The target was the ferredoxin subunit of a non-heme iron oxygenase, a small electron-transfer protein. Its binding site consisted mostly of loop residues (His45, Ala46, Pro49, Gly53, Pro63, Trp64 and His65), together with Glu52 in a helix and Thr54, Cys62 and Gly66 in strands.

Target sequence: MELLRLSTTKEVPPGEMHQFKIKGKELLVVNIDNHFYCLEARCTHAGAPLTEGTLDGDVLTCPWHGSRFRVTDGSIVGGPASKPLNTYKITIKDDQLFVEA

Starting design, a helical minibinder of 72 residues: SPEAIAERYIEIIDEGLKEGKFEEDLGGFERNFVEQFEKAKKVKNRRIRRKLFRKLIRIFRRHMEYLREKNQ

Predicted starting complex, target first:
């Protein structure tokens, strides 16, 4: 596990989500009321880019087939996806976002 | 306009479904796409609304790329 610098916290305002590509991984960072979460950025159903989806509260909806995931733990809220999203630990230091990946 | 383009994409999806093309993928995609299209139409701010339709255009085009790759 490496601690990898992603961005500043200001680059991901509340209610928004931002995709990062780092060390060959596509990661999605989501800000919910200044709590930051990191998940894999591709839907587990068909590989849709989740950054193009919608966020309602802590539920993320895939832009293609409407799979729904709980941002806080990657669990499935609704199909057709049948596998949860992997999550990654976020660390904030000096207004910088780091991920353990 | 971005709205007109997105609306035309709904027609293309419907045509594909009537022809039996990619039925499983297009059925699920159509439902979600139409829902997002109708939500975007209700947004009062014109700049935000246009941005949402442009996003739908990108979503459609990326899904078409996926379908082409899946059928190789």
């Amino acid at each position: 596990m490496e601690l990898l610098r992603l961005s500043t916290t200001k680059e991901v305002p509340p209610g928004e989500m931002h995709q990062f590509k780092i060390k060959g991984k596509e990661l999605l960072v989501v800000n919910i009321d200044n709590h930051f979460y990191c998940l894999e950025a591709r839907c587990t159903h068909a590989g849709a880019p989740l950054t193009e989806g919608t966020l309602d509260g802590d539920v993320l909806t895939c832009p293609w087939h409407g799979s729904r995931f709980r941002v806080t733990d990657g669990s499935i809220v609704g199909g057709p996806a049948s596998k949860p999203l992997n999550t990654y630990k976020i660390t904030i230091k000096d207004d910088q976002l780091f991920v353990e990946a | 306009s971005p709205e007109a383009i997105a609306e035309r994409y709904i027609e293309i999806i419907d045509e594909g479904l009537k022809e039996g093309k990619f039925e499983e993928d297009l059925g699920g995609f159509e439902r979600n796409f139409v829902e997002q299209f109708e939500k975007a139409k209700k947004v009062k701010n014109r700049r935000i609304r246009r941005k949402l339709f442009r996003k739908l255009i990108r979503i459609f085009r990326r899904h078409m790329e996926y379908l082409r790759e899946k059928n190789q």

All structures and binding effects described here were computed, and none was measured. Each variant was made from the current lead, initially the starting design, and compared with it.

The first variant had arginine in place of Glu69, a residue in the binder's third helix with no steady hold on the target. It ranked about the same and was not kept. Arg69 found no lasting partner either, which probably explained why reversing the charge mattered so little.

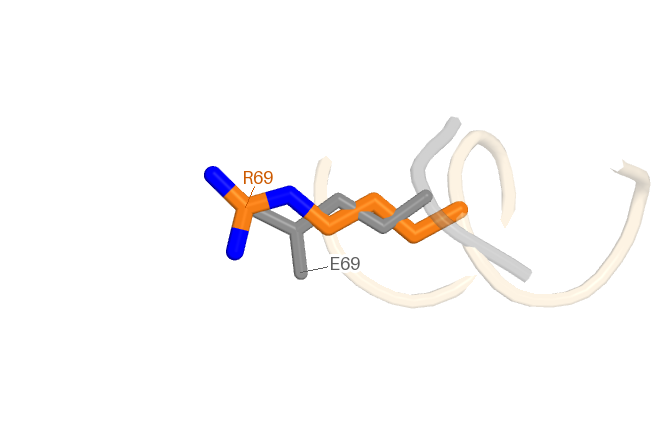
Arginine (orange) in place of binder Glu69 (gray), with no target residue, otherwise shown in blue, near enough to draw. Throughout, dashed lines are the polar contacts of just the one model drawn; the text goes by what most predictions agree on, which may be fewer bonds.

Methionine was next put in place of Tyr66, whose ring lay against the target's Ala46 and Trp64 from the third helix. Predicted binding was weaker. Met66 still reached Trp64 but lost Ala46. Elsewhere, binder Asn32 gained contact with target His65 and a hydrogen bond to the backbone of Trp64, and binder Gln36 bonded to the backbone of target Pro63. These gains apparently did not make up for exchanging a broad, rigid ring for a narrow, flexible chain.

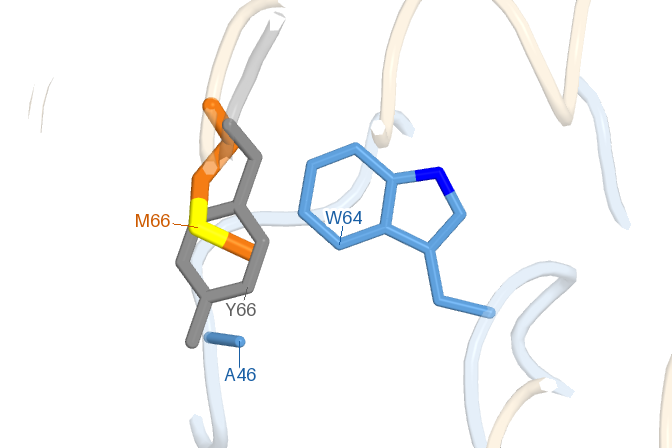
Methionine in place of binder Tyr66, beside target Ala46 and Trp64.

In the second helix, leucine went in place of Gln36, which only grazed the target's Thr54. The variant ranked far lower, and the model could not place it reliably on the target. Leucine cannot form the side-chain hydrogen bonds that glutamine can, which may have mattered at this polar edge, but so faint a contact did not explain so large a loss.

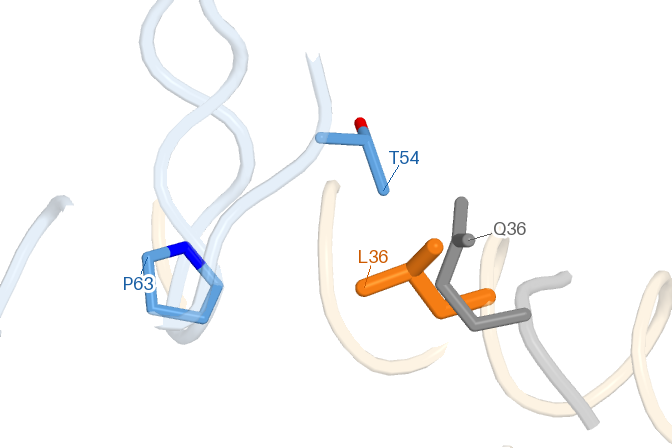
Leucine in place of binder Gln36, overlaid on the lead's pose near target Thr54 and Pro63.

Four replacements then came together: aspartate in place of both Phe29 and Asn32, tryptophan in place of Arg62, and glutamate in place of Tyr66. Both of the original rings had rested on target Trp64, the tyrosine also on Ala46. Asn32 had hydrogen-bonded to the backbone of target Cys62 and Pro63, and Arg62 had formed a salt bridge with target Glu52. By the model, this variant was far less likely to bind, and no dependable pose emerged. Putting carboxylates around a tryptophan while removing a salt bridge was a plausible cause, though no single replacement could be blamed.

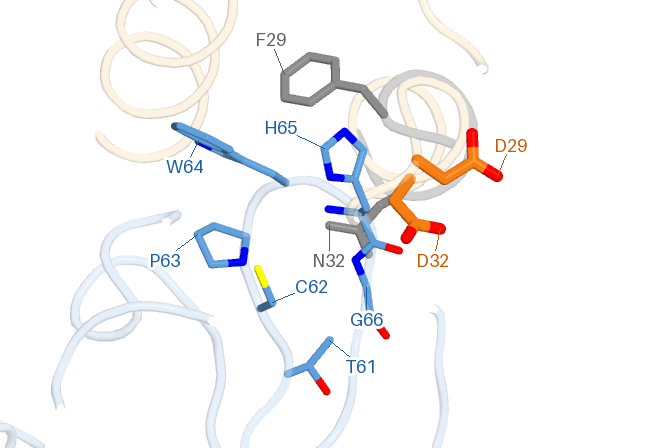
Aspartates in place of binder Asn32 and Phe29, overlaid on the lead's pose beside target Thr61 through Gly66.

Another combination put glutamate in place of Ile10, arginine in place of Gly28, valine in place of Asn32, and tyrosine in place of His63. Ile10, in the first helix, had no regular target contact, Gly28 only brushed target Trp64 and His65, and Asn32 made its bonds to the target backbone. Binder His63 leaned on Trp64 and hydrogen-bonded to His65. The result ranked far worse, with its position on the target uncertain. Crowding at the interface or a disturbed binder fold could have been responsible, but the four effects could not be separated.

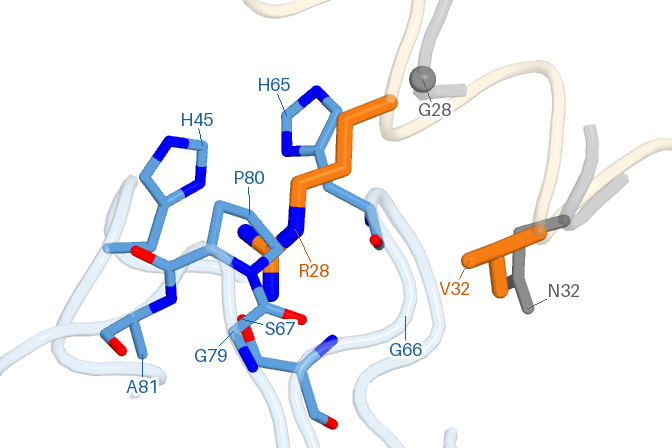
Valine in place of binder Asn32 and arginine in place of Gly28, overlaid on the lead's pose near target His45, His65, Gly66 and Pro80.

Alanine alone was then tried in place of Gly28, the second-helix residue that had skimmed target Trp64 and His65. This variant ranked higher and became the current lead. The new methyl group rested on His65, while binder Asp25 exchanged its backbone hydrogen bond to that histidine for a packing contact. Alanine probably filled a small gap, and its greater preference for helices may also have steadied this segment.

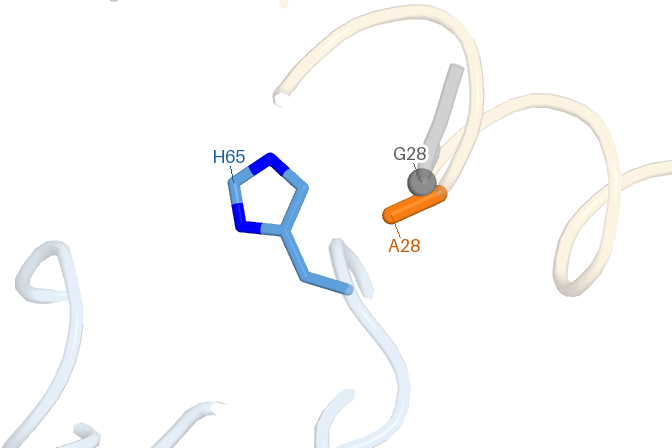
Alanine in place of binder Gly28, next to target His65.

With Ala28 carried forward, histidine was put in place of Asp25, which now lay against target His65. The variant ranked lower. His25 made only glancing contact with target His45 and His65, suggesting that the short, acidic aspartate suited the space near these histidines better than another ring did.

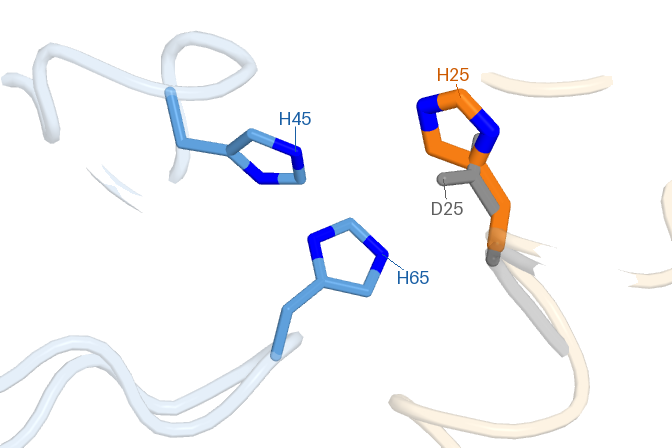
Histidine in place of binder Asp25, with target His45 and His65.

The next variant carried serine in place of Asn32, leucine in place of Lys55, lysine in place of Arg58, and tyrosine in place of His63. Lys55 had pressed against target Glu52 and hydrogen-bonded to the backbone of Glu52 and Gly53, while Arg58 formed a salt bridge with Glu52. The other two had engaged the target stretch from Cys62 to His65. Predicted binding was far weaker, and the model settled on no trustworthy arrangement. Disturbing both the acidic and the aromatic parts of the site may have left too little to anchor the binder.

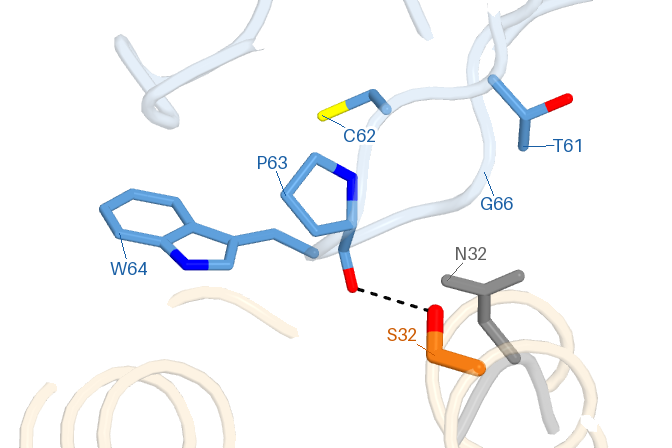
Serine in place of binder Asn32, among target Thr61, Cys62, Pro63, Trp64 and Gly66.

Tyrosine in place of His63 was then examined alone, changing the third-helix residue that touched target Trp64 and bonded to His65. It ranked far worse, again without a reliable pose. The longer tyrosine probably fitted poorly where a compact imidazole had supplied both packing and a hydrogen bond. This replacement could thus have accounted for much of the loss in the two earlier combinations that contained it.

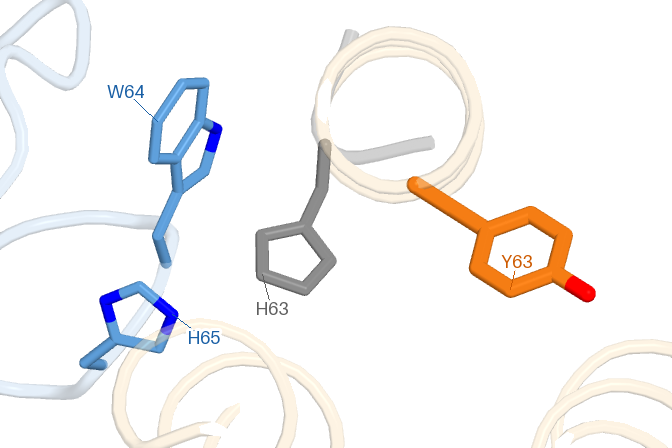
Tyrosine in place of binder His63, overlaid on the lead's pose against target Trp64 and His65.

Valine in place of Asn32 was also taken separately, removing the amide that bonded to the backbone of target Cys62 and Pro63. The model judged this variant more likely to bind, and it became the current lead. Val32 nestled against target Pro63 and His65, and binder Tyr66 gained a contact with His65. Nonpolar packing on these rings was apparently worth more than hydrogen bonds that had to compete with water. The earlier combination containing Val32 had given no sign of this benefit.

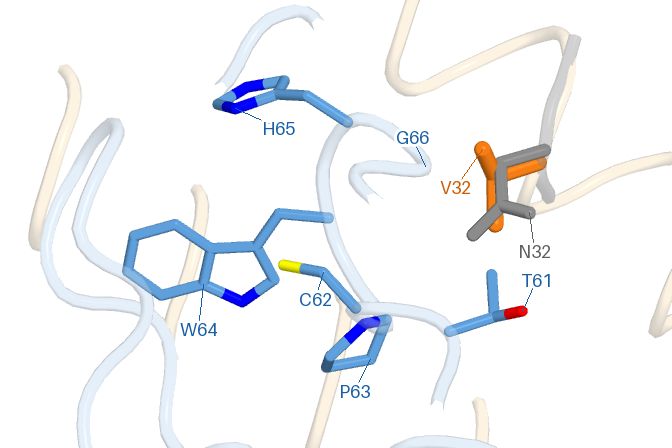
Valine in place of binder Asn32, facing target Thr61 through Gly66.

On the lead bearing Ala28 and Val32, histidine went in place of Lys55, the partner of the target backbone at Glu52 and Gly53. The variant ranked far lower and could not be positioned with confidence. A shorter, mostly neutral ring would be unlikely to reproduce lysine's hydrogen bonds, and its bulk may have been awkward here, but without a pose the cause remained uncertain.

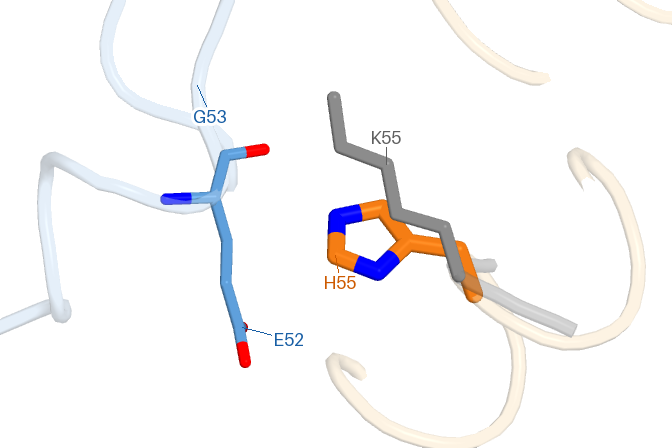
Histidine in place of binder Lys55, overlaid on the lead's pose by target Glu52 and Gly53.

Arginine was put in place of Lys44, a binder loop residue with no persistent target contact. Predicted binding became far weaker, and no convincing complex was obtained. The charge was unchanged, and the contacts offered no explanation.

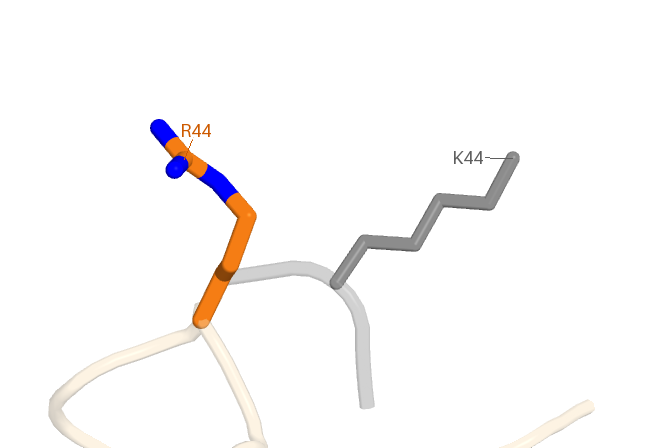
Arginine in place of binder Lys44, overlaid on the lead's pose, with no target residue close enough to show.

Back in the second helix, isoleucine was tried in place of Phe29, which sat against target Trp64. This variant was far less likely to bind, by the model, and lacked a well-defined pose. Since isoleucine is also hydrophobic, the position seemed to need the reach or flat face of the phenyl ring.

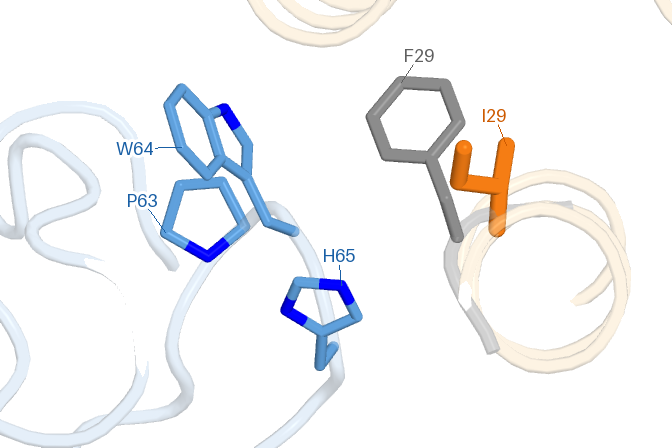
Isoleucine in place of binder Phe29, near target Pro63, Trp64 and His65.

A further variant combined asparagine in place of Phe22, arginine in place of both Glu30 and Glu69, and lysine in place of Arg62. Only Arg62 had consistently touched the target, through packing and a salt bridge with Glu52. Phe22 lay in a loop and Glu30 in the second helix. The variant ranked better, and all four replacements passed into the current lead. Lys62 kept both interactions with Glu52, the other three still made no steady contact, and binder Asp25 lost its packing on target His65. The more positive net charge may have suited the acidic Glu52 region, but the contacts did not account for the gain. Arg69 alone had earlier made no clear difference, and none of the others was isolated.

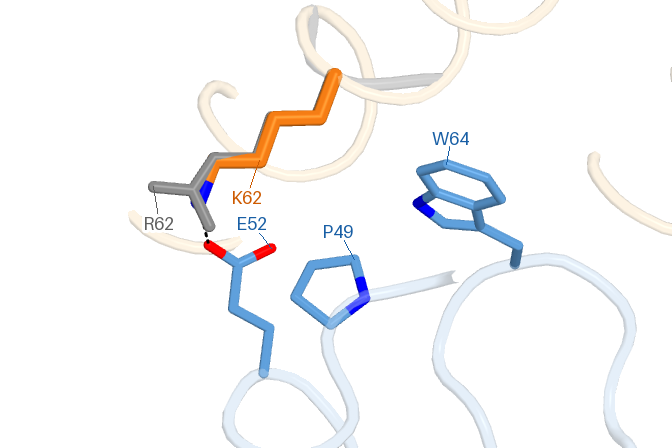
Lysine in place of binder Arg62, with target Pro49, Glu52 and Trp64.

Asparagine was next put in place of Lys55, which still lay on target Glu52 and bonded to the backbone there and at Gly53. Predicted binding was essentially unchanged, so the lead kept its lysine. Asn55 had no stable contact with the target. The lysine's bonds therefore appeared dispensable in this lead, and the earlier loss with histidine may have reflected that ring's shape or the different sequence around it.

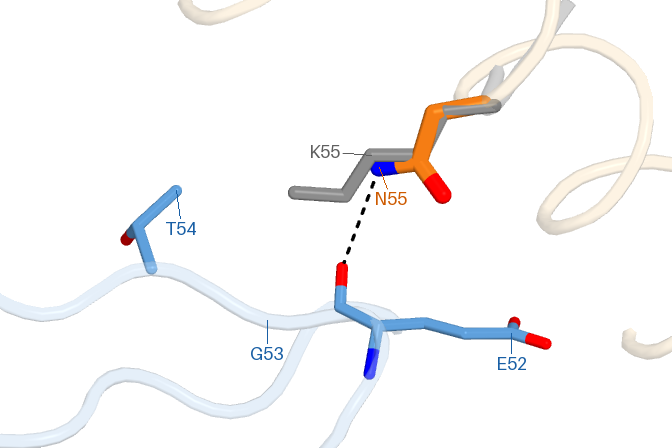
Asparagine in place of binder Lys55, alongside target Glu52, Gly53 and Thr54.

Alanine in place of Val32 was then combined with glutamate in place of Lys55, arginine in place of Lys62, and phenylalanine in place of Tyr66. On the target, the valine had covered Pro63 and His65, both lysines had engaged Glu52, and the tyrosine had spanned Ala46, Trp64 and His65. The combination ranked far lower. Arg62 and Phe66 preserved their predecessors' contacts, whereas Ala32 only skimmed target Pro63, Trp64 and Gly66, and Glu55 held nothing steadily. Lost packing at position 32 and repulsion between Glu55 and target Glu52 were the likeliest causes, although neither was tested alone.

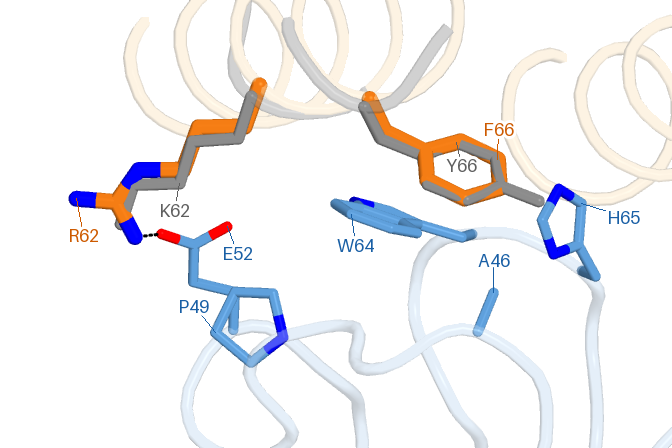
Phenylalanine in place of binder Tyr66 and arginine in place of Lys62, with target Ala46, Pro49, Glu52, Trp64 and His65.

Another variant had arginine in place of both Ala28 and Lys62, methionine in place of Ile59, and tyrosine in place of His63. Ala28 had touched target His65, Lys62 had paired with Glu52, Ile59 had lain against Glu52 and Pro63, and His63 had met Trp64 and His65. It ranked worse. Arg28 reached target Pro80 as well as His65, Arg62 kept the salt bridge, and Met59 retained only Pro63. Tyr63 kept the histidine's interactions and added packing on His65, which binder Asp25 also touched again. Tyrosine could thus be accommodated in this setting, but the larger side chains may have brought strain that outweighed their added contacts.

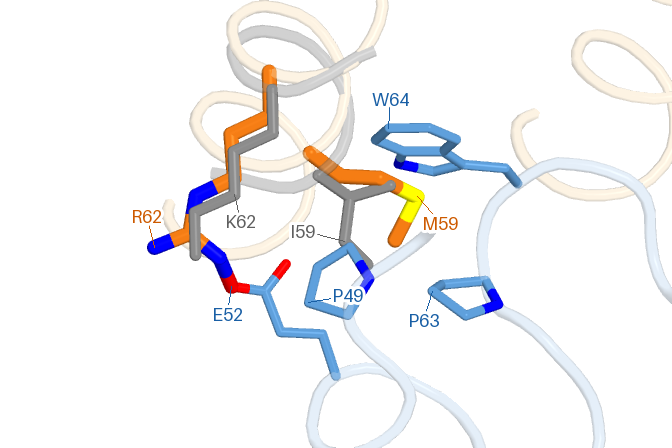
Arginine in place of binder Lys62 and methionine in place of Ile59, near target Pro49, Glu52, Pro63 and Trp64.

Isoleucine was tried in place of Lys62, which lay along target Glu52 and formed a salt bridge with it. Predicted binding was weaker. Ile62 rested on target Pro49 and Trp64 instead, and this nonpolar contact apparently could not replace the charge pairing that either lysine or arginine had provided.

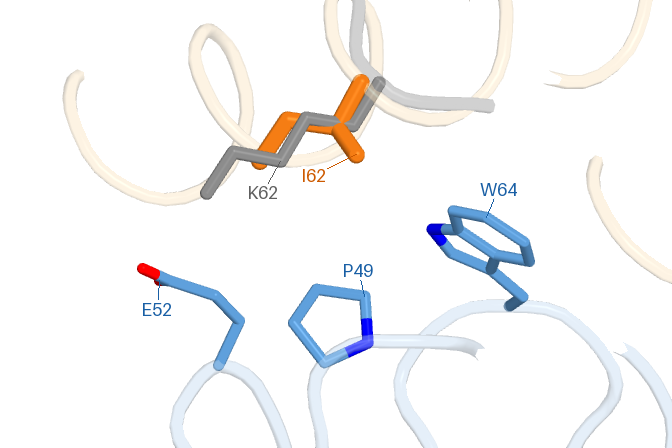
Isoleucine in place of binder Lys62, beside target Pro49, Glu52 and Trp64.

The best design overall carried Asn22, Ala28, Arg30, Val32, Lys62 and Arg69. It ranked far higher than the starting design, and its interface was predicted with confidence.

Final sequence: SPEAIAERYIEIIDEGLKEGKNEEDLGAFRRVFVEQFEKAKKVKNRRIRRKLFRKLIRIFRKHMEYLRRKNQ

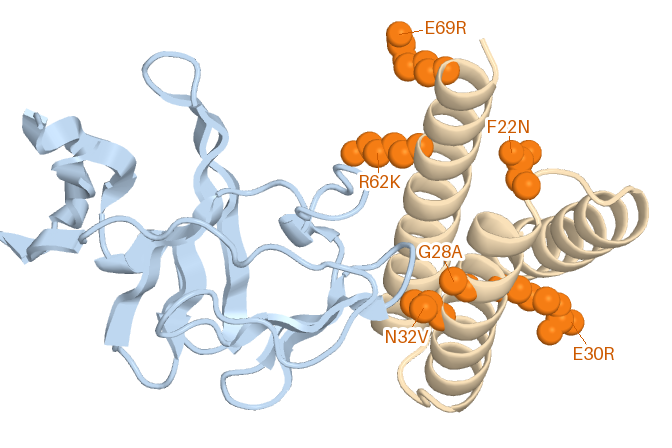
The final complex, with the target in pale blue, the binder in pale orange, and side chains that differ from the start as orange spheres.

The predictions favored a binder that used its second and third helices to enclose the target's Pro63, Trp64 and His65 with closely fitting side chains. That meant a small alanine at binder position 28, phenylalanine at 29, a compact nonpolar valine at 32, a hydrogen-bonding histidine at 63, and an aromatic ring at 66 that also reached target Ala46. Binder Ile59, never changed alone, linked this patch to target Glu52. Around that glutamate the model favored positive charge, most clearly at position 62, with Arg58 supplying another salt bridge. Lys55 bonded to the nearby target backbone, although asparagine served about as well in the final design.

The predictions disfavored aliphatic side chains at binder positions 29 and 66, histidine at 25 or 55, tyrosine at 63, and loss of the charge at 62. Combinations that added acidic residues to the binding face also ranked far lower. Gln36 and Lys44 were best left as they were, since the one replacement tried at each sharply weakened predicted binding even though neither had much contact with the target.